# Mutational analysis of a nanobody designed against an HTH cro/C1-type domain-containing protein

A tryptophan, the only one in the target sequence, lay in a helix at the site examined here. The target was a bacterial HTH cro/C1-type domain-containing protein, and the binder was a nanobody (VHH) of 123 residues. All structures and changes in binding came from computation, not measurement.

Target sequence: MIMFKNGMRPVHPGEILREDYLVPLELSANALARRLHVPAPRINDIVRERRGISADTAMRLARYFGGDARSWLDLQAAYDLRVAEIENLRRIEREITPAAA

Starting design: EVQLLESGGGEVQPGGSLRLSCAASGFPVSMSVMSWYRQAPGKQREWVSVIRPLGLTKYAESVKGRFTISRDNAKNTLYLQMSSLRAEDTAVYYCAKSDELTIKKALANIAYWGQGTLVTVKP

This is the structural model for those sequences.
Amino acid sequence: MIMFKNGMRPVHPGEILREDYLVPLELSANALARRLHVPAPRINDIVRERRGISADTAMRLARYFGGDARSWLDLQAAYDLRVAEIENLRRIEREITPAAA
Amino acid sequence: EVQLLESGGGEVQPGGSLRLSCAASGFPVSMSVMSWYRQAPGKQREWVSVIRPLGLTKYAESVKGRFTISRDNAKNTLYLQMSSLRAEDTAVYYCAKSDELTIKKALANIAYWGQGTLVTVKP
């Protein structure tokens, strides 16, 4: 079996933003939105895990907190892939034959 | 399959240095919360250091300033650079991976452990 078996639950980047950044800094989602110059619903929806991190949001987060936007986007991509694996991987493997077999 | 293989342990004089390595397979270390723990003879396992996907690190107070956690993403390898070693640093050192991505949850929920590597600081 060549299928990667990932035991990780899908971890939304909003959980990381909330638990590792906002909570320790005692910073509300609304306050962060003001600091990033974005509408408050964008940050609130990310923190509530209803919205993903776009490239624009990733750049603003990297500017404000440090680090790089690529890291936020990689976390978002990992989340999206994990969700898609849970929902669709078996169907995709059934429907599509690898070209380089 | 997640595998963690520690190496680099050995005997060292007080004040000396060692670098521990943890070769990882089955997952990218760059996207994981990776940590080091240690267990001295007759004592409970204790947390030493952690590195997060976004690059921030933390250290136990007892090792702060003497130990540095790092990773090489191209080699998929975690490191612990230990310097100014003391007798109380003698322990088996373990590499650990969590499936959680926030530090508090990750340290409470270690999913995979390596076999450990022994560090002995001579009296």
């Amino acid at each position: 079996m060549i299928m990667f078996k990932n035991g990780m639950r899908p971890v939304h980047p909003g959980e990381i933003l909330r638990e590792d950044y906002l909570v320790p800094l005692e910073l509300s989602a609304n306050a962060l939105a003001r600091r990033l110059h974005v509408p408050a619903p964008r940050i609130n929806d990310i923190v509530r895990e209803r919205r993903g991190i776009s490239a624009d949001t990733a750049m603003r987060l990297a500017r404000y907190f440090g680090g790089d936007a690529r890291s936020w986007l990689d976390l978002q991509a990992a989340y999206d892939l994990r969700v898609a694996e849970i929902e669709n991987l078996r169907r995709i493997e059934r429907e599509i034959t690898p070209a380089a077999a | 399959e997640v595998q963690l293989l520690e190496s680099g342990g050995g005997e060292v004089q007080p004040g000396g240095s060692l670098r521990l390595s943890c070769a990882a397979s089955g997952f990218p270390v760059s996207m994981s919360v990776m940590s080091w723990y240690r267990q001295a003879p007759g004592k409970q396992r204790e947390w030493v250091s952690v590195i997060r996907p976004l690059g921030l690190t933390k250290y136990a107070e007892s090792v702060k300033g003497r130990f540095t956690i790092s990773r090489d993403n191209a080699k998929n390898t975690l490191y612990l650079q230990m310097s100014s070693l003391r007798a109380e640093d003698t322990a088996v050192y373990y590499c650990a991976k969590s499936d959680e991505l926030t530090i508090k949850k990750a340290l409470a929920n270690i999913a995979y452990w390596g076999q450990g590597t022994l560090v002995t600081v001579k009296p």

In the starting complex, binder L54 in CDR2 rested against that tryptophan, W72, and against target Y21, S71 and L75. Binder P53 also touched L75, R52 formed a salt bridge with target D20, and M31 in CDR1 lay against target D74 and L75.

In CDR3, D99 touched target M8, L101 met M8, V11 and I16, and T102 lay along E15, I16, E19 and D20. Binder I103 contacted D20 and made a backbone hydrogen bond to it. Binder E100 formed a salt bridge with target R9, and binder K105 with target E15, although each also sat near the other's like-charged partner. In each round, a script introduced mutations into the best design so far.

1. The G26L variant showed essentially unchanged predicted binding to the target. The CDR1 glycine had made no stable contact, whereas leucine reached target F4. This added hydrophobic contact brought no evident benefit, and the starting design was retained.

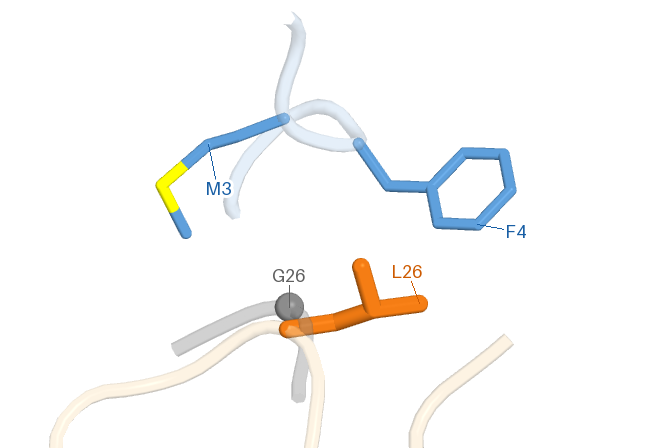
G26L is shown with the old residue in gray, the new side chain in orange, and target M3 and F4 in blue. Dashes in these pictures mark polar contacts in a single prediction; a bond that most other predictions lack is treated as absent in the text.

2. After E100Y, modelled binding moved sharply downward relative to the starting design. Tyrosine removed the CDR3 charge that had paired with target R9 and added a bulky ring. Loss of the salt bridge was a plausible cause, but the variant could not be placed reliably on the target, so its contacts were unknown. It was discarded.

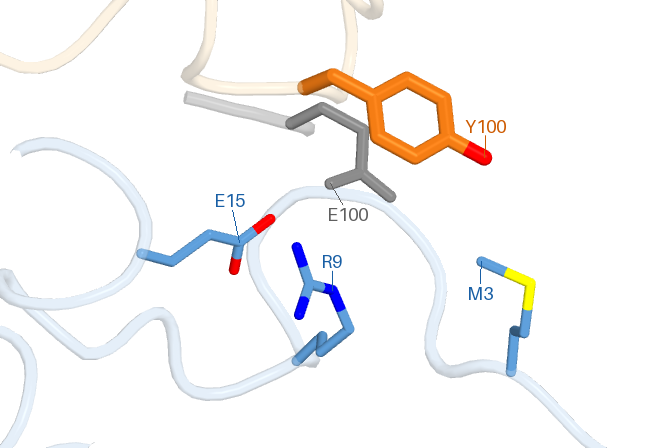
E100Y is shown with target M3, R9 and E15.

3. For the binder carrying R52K+L54I, predicted association was disfavored relative to the starting design. In CDR2, lysine only grazed target D20 and Y21, where arginine had formed a salt bridge with D20. Isoleucine, which branches closer to the backbone than leucine, kept target S71, W72 and L75 but lost Y21. Binder L101 also lost target M8. Either mutation could have loosened the interface, and neither was kept.

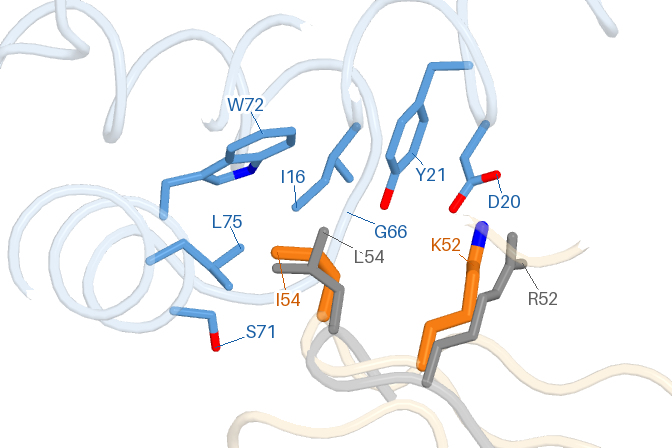
R52K+L54I is shown with target residues including D20, Y21, W72 and L75.

4. Given E100D, the binder was expected to bind about as well as before. The shorter aspartate preserved the salt bridge with target R9 and no longer lay close to the like-charged E15. However, binder D99 lost target M8, and binder T102 lost target D20. These effects may have offset one another, and the starting design remained in place.

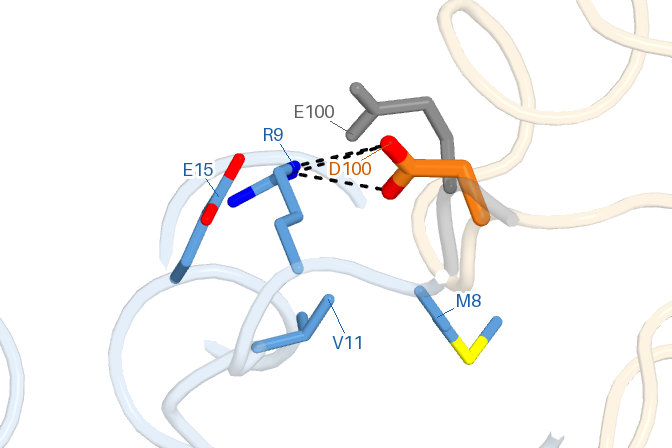
E100D is shown with target M8, R9, V11 and E15.

5. Computed binding by the V29I variant resembled that of the starting design. Neither side chain at this CDR1 position made a persistent target contact, which was consistent with the extra methylene having little effect. The mutation was not adopted in this round.

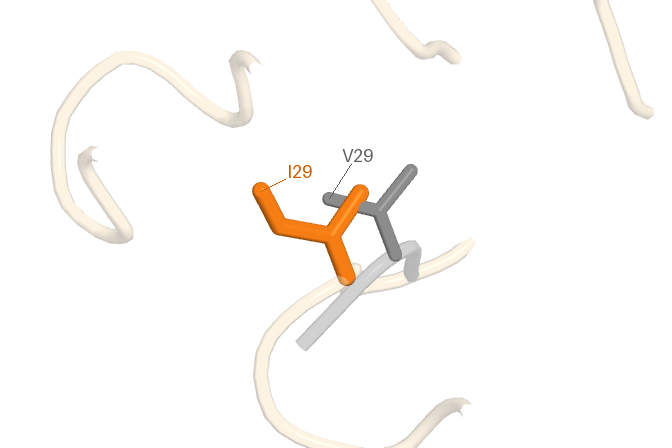
V29I is shown with no target residue close enough to be drawn.

6. The L54F+D99E+T102S+K105R variant showed greatly reduced predicted binding. All four positions had touched the target: L54 around W72, D99 at M8, T102 along the helix bearing E15 and D20, and K105 through its salt bridge with E15. Although each exchange kept the broad chemical class, no dependable binding geometry emerged. The loss could not be assigned to one mutation, and the set was dropped.

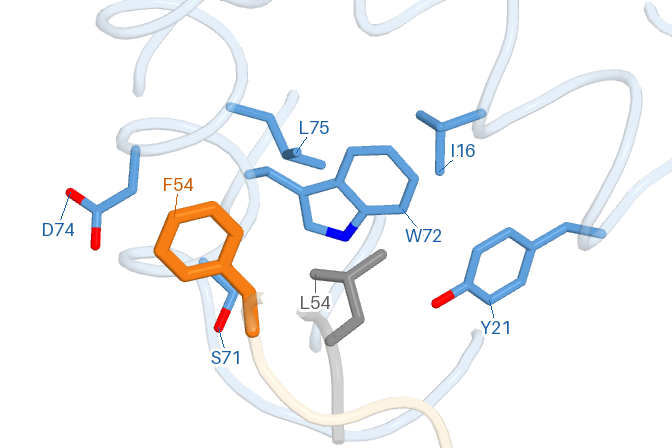
L54F is shown with target I16, Y21, S71, W72, D74 and L75.

7. After G26L+L56F+E100D+L101I, modelled binding fell far below that of the starting design. The complex was too uncertain for new contacts to be read. Because G26L and E100D had each been neutral alone, suspicion fell on enlarging L56, which had brushed target Y21 from CDR2, or reshaping L101 against target M8, V11 and I16. A combined effect was also possible, and the variant was set aside.

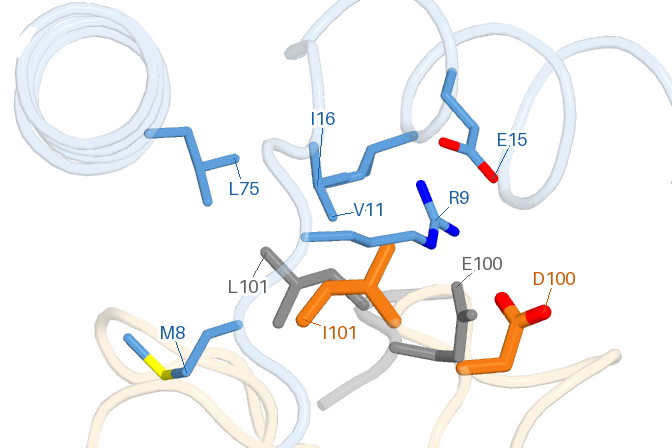
E100D+L101I is shown with target residues including M8, R9, V11 and I16.

8. For the binder carrying M31I+D99E+E100D+I103L, predicted association was favored over the starting design. Binder I31 still met target D74 and L75, E99 still touched M8, and D100 paired with R9 while remaining near E15. Binder L103 kept the backbone hydrogen bond to target D20, although both it and T102 ceased to pack against that residue. These contacts neither explained the gain nor singled out a mutation. The variant became the best design so far.

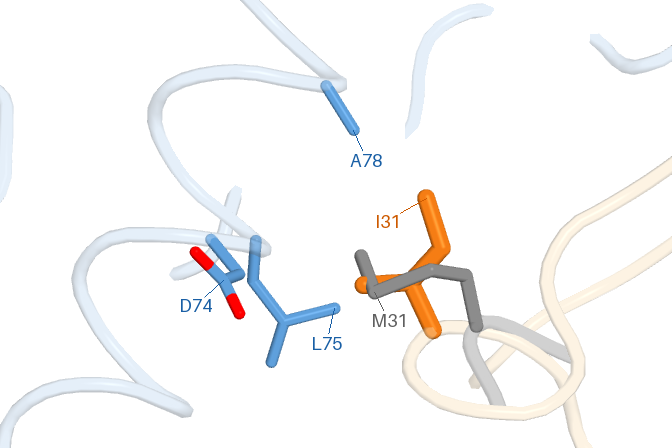
M31I is shown with target D74, L75 and A78.

9. Given V29I+I31M+E99D+L103I, the binder was expected to bind less well than the best design so far. Binder I29 made no stable contact, M31 met target D74 and L75 as isoleucine had, D99 only skimmed M8, and I103 regained packing against D20. Three of these mutations reversed round 8, suggesting that I31, E99 or L103 had contributed there, alone or together. The round 8 design was kept.

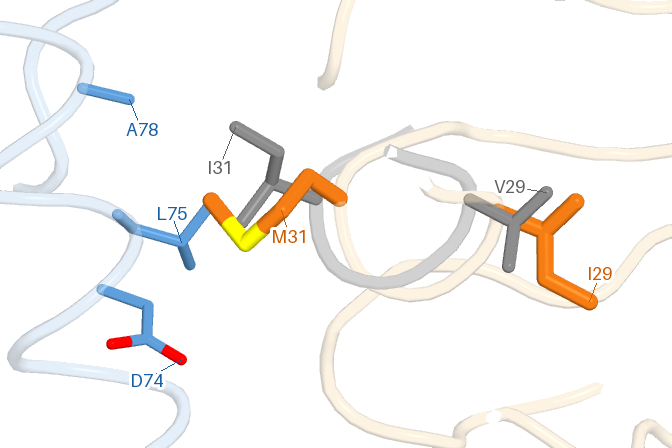
V29I+I31M is shown with target D74, L75 and A78.

10. Computed binding by the L101V variant trailed far behind that of the best design so far. Valine retained target V11 and I16 but no longer reached M8, and the binder shifted. Its I31 exchanged target D74 for A78, P53 lost L75, and T102 lost I16. The longer leucine probably helped to seat CDR3 on this hydrophobic patch, and it was retained.

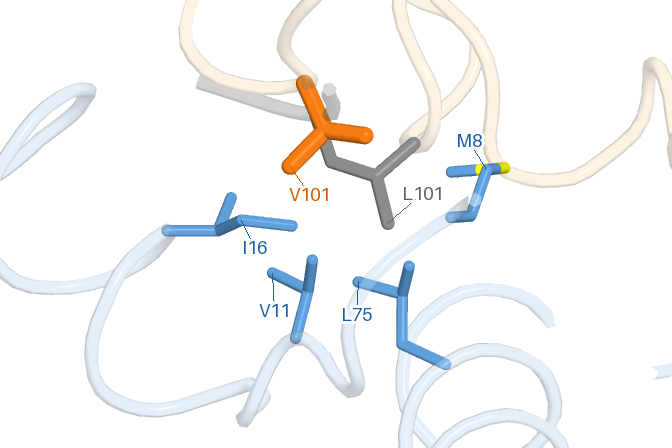
L101V is shown with target M8, V11, I16 and L75.

11. The F27M+R52K variant showed much weaker predicted binding. Position 27 in CDR1 had no lasting target contact before or after. Lysine lay against target D20 and preserved the salt bridge, while binder L56 lost target Y21. So small a change in contacts did not account for so large a decline. Both variants containing K52 had fared poorly, but an effect of F27M on loop shape could not be excluded. Neither mutation was kept.

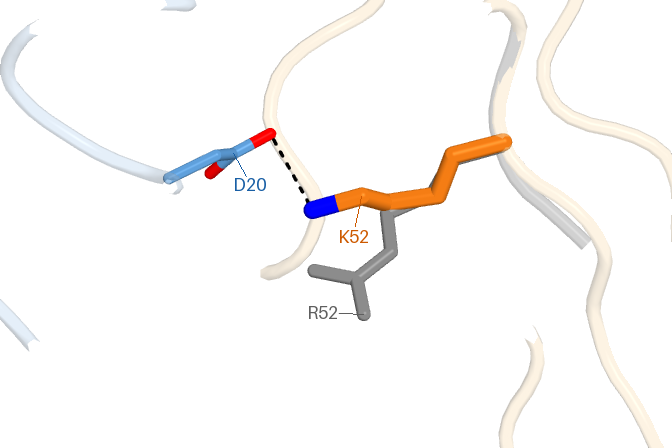
R52K is shown with target D20.

12. After R52N+L54F+D100R+K105R, modelled binding moved downward relative to the best design so far. Binder N52 replaced the salt bridge to target D20 with a hydrogen bond, F54 added target I16, and L103 gained packing against D20. Binder R105 behaved as lysine had. At position 100, arginine lost the salt bridge with target R9 and only brushed N6. This charge reversal was a likely liability, though it was not tested alone, and the variant was rejected.

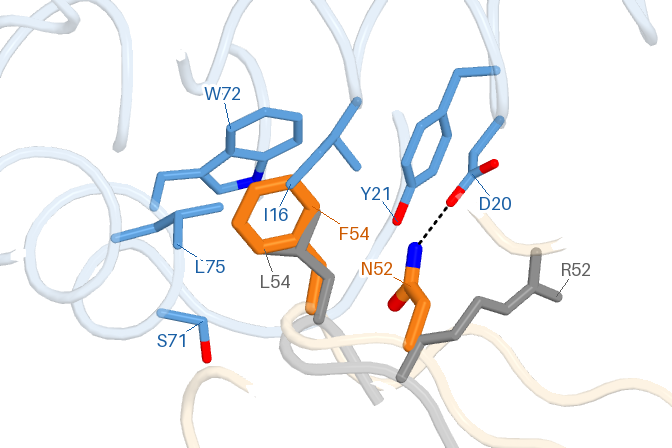
R52N+L54F is shown with target residues including I16, D20, Y21 and W72.

13. For the binder carrying V29I+E99D, predicted association was favored over the best design so far. Binder I29 still made no stable contact, but D99 kept its packing against target M8 and gained a hydrogen bond to the M8 backbone. The shorter acid may have placed its carboxylate better, although the two mutations were not separated. Both were carried forward. Their presence in round 9 also pointed to I31M, L103I or both as the source of that earlier decline.

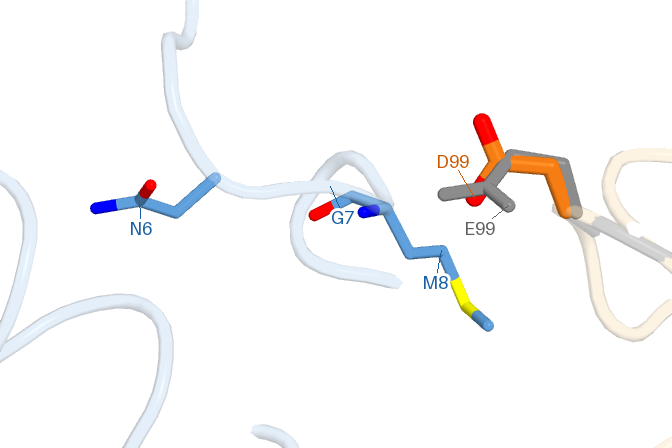
E99D is shown with target N6, G7 and M8.

14. Given R52N, the binder was expected to bind the target better. A hydrogen bond replaced the salt bridge with target D20, and binder L56 and L103 both gained packing against that aspartate. The compact amide may have let these leucines approach while still providing a polar partner. N52 was carried forward, and its benefit here suggested that the decline in round 12 had arisen from the accompanying mutations.

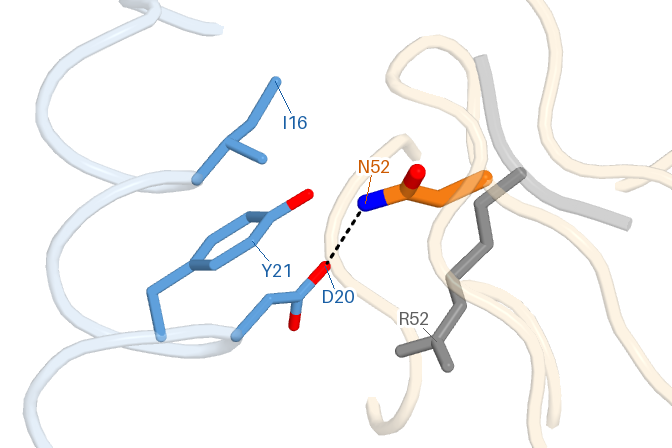
R52N is shown with target I16, D20 and Y21.

15. Computed binding by the L103K variant fell far short of that of the best design so far. Lysine still touched target D20, but the backbone hydrogen bond disappeared, and no salt bridge formed despite the opposite charges. Backbone placement therefore appeared to matter more than a complementary charge at this CDR3 position. Leucine was retained.

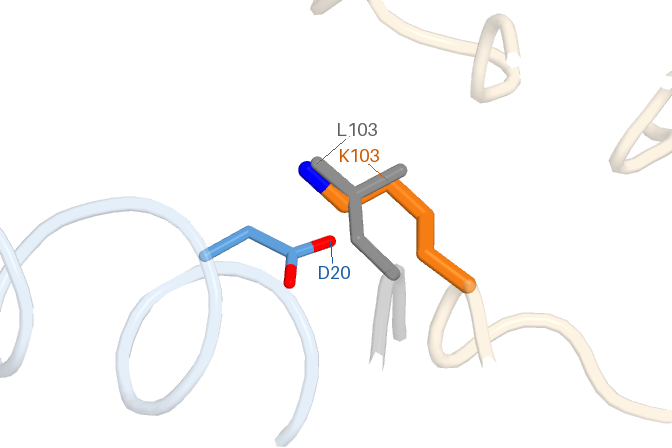
L103K is shown with target D20.

16. The T102Y variant showed reduced predicted binding. Tyrosine kept target E15 and E19 but lost I16, and binder K105 lost its salt bridge with E15. Renewed packing of binder D99 against target M8 did not compensate. The ring was probably too large to sit against the helix as threonine had, and it was not adopted.

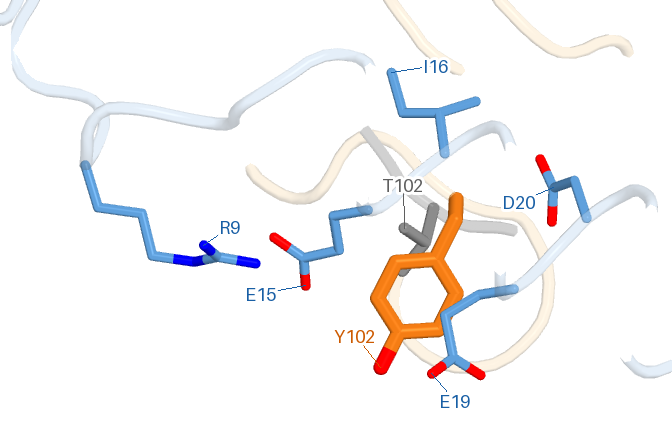
T102Y is shown with target R9, E15, I16, E19 and D20.

17. After G26S+P53A+D100Y+T102N, modelled binding dropped steeply relative to the best design so far. Binder S26, like glycine, made no stable contact, and A53 still touched target L75. Binder Y100 lost the salt bridge with R9, while N102 hydrogen-bonded to E15 and kept E19 but lost I16. Binder L101 also parted from target M8, and K105 from E15. The losses clustered in CDR3, implicating its two mutations without isolating either. None of the four was kept.

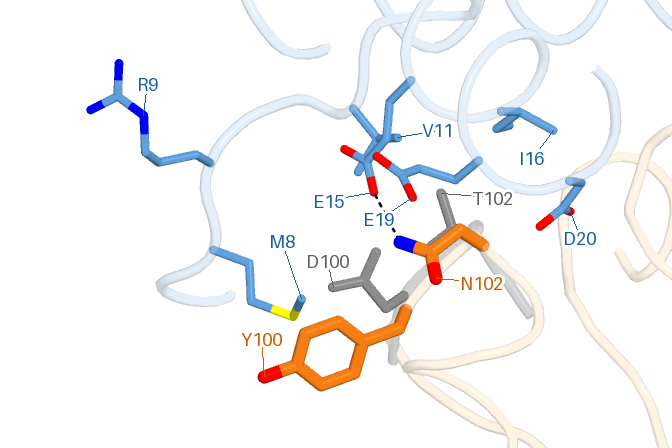
D100Y+T102N is shown with target residues including R9, E15, I16 and E19.

The best design overall came from round 14 and differed from the start by V29I+M31I+R52N+E100D+I103L, position 99 having returned to aspartate. Its predicted binding was far better than that of the starting design, and its interface was modelled with confidence.

Final design: EVQLLESGGGEVQPGGSLRLSCAASGFPISISVMSWYRQAPGKQREWVSVINPLGLTKYAESVKGRFTISRDNAKNTLYLQMSSLRAEDTAVYYCAKSDDLTLKKALANIAYWGQGTLVTVKP

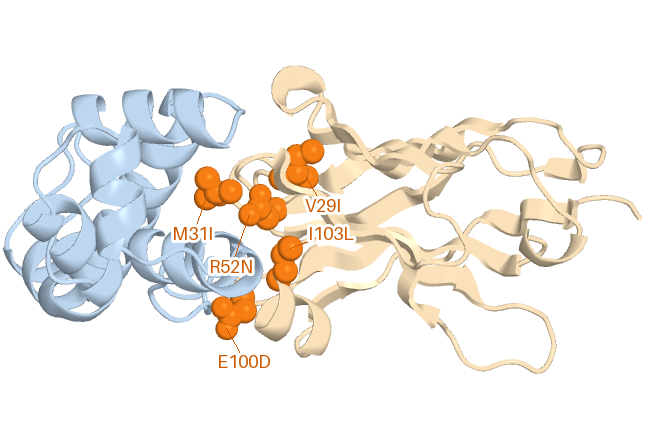
The whole final complex is shown with the target in pale blue, the binder in pale orange, and the side chains that differ from the start as orange spheres.

Taken together, the predictions favored a binder that covered two largely hydrophobic patches with leucines: L54 against target Y21, S71, W72 and L75, and L101 against target M8, V11 and I16. Binder P53 and I31 bordered the first patch at L75 and D74, respectively. At target D20, the preferred arrangement was a short, neutral hydrogen-bond donor, N52, accompanied by L56 and by L103 with its backbone hydrogen bond. The individual contributions of I31 and L103 remained unresolved. In the rest of CDR3, the predictions favored an acid at position 100 to pair with target R9, a compact threonine at 102 against E15, I16 and E19, and probably aspartate at 99. The best design also retained a positive charge at 105 opposite E15.

The predictions argued most directly against shortening binder L101 to valine, placing tyrosine at 100 or 102, and placing lysine at 103. Lysine at 52, arginine at 100, isoleucine at 101, and isoleucine or phenylalanine at 54 appeared only in disfavored combinations, so the evidence against each was less direct.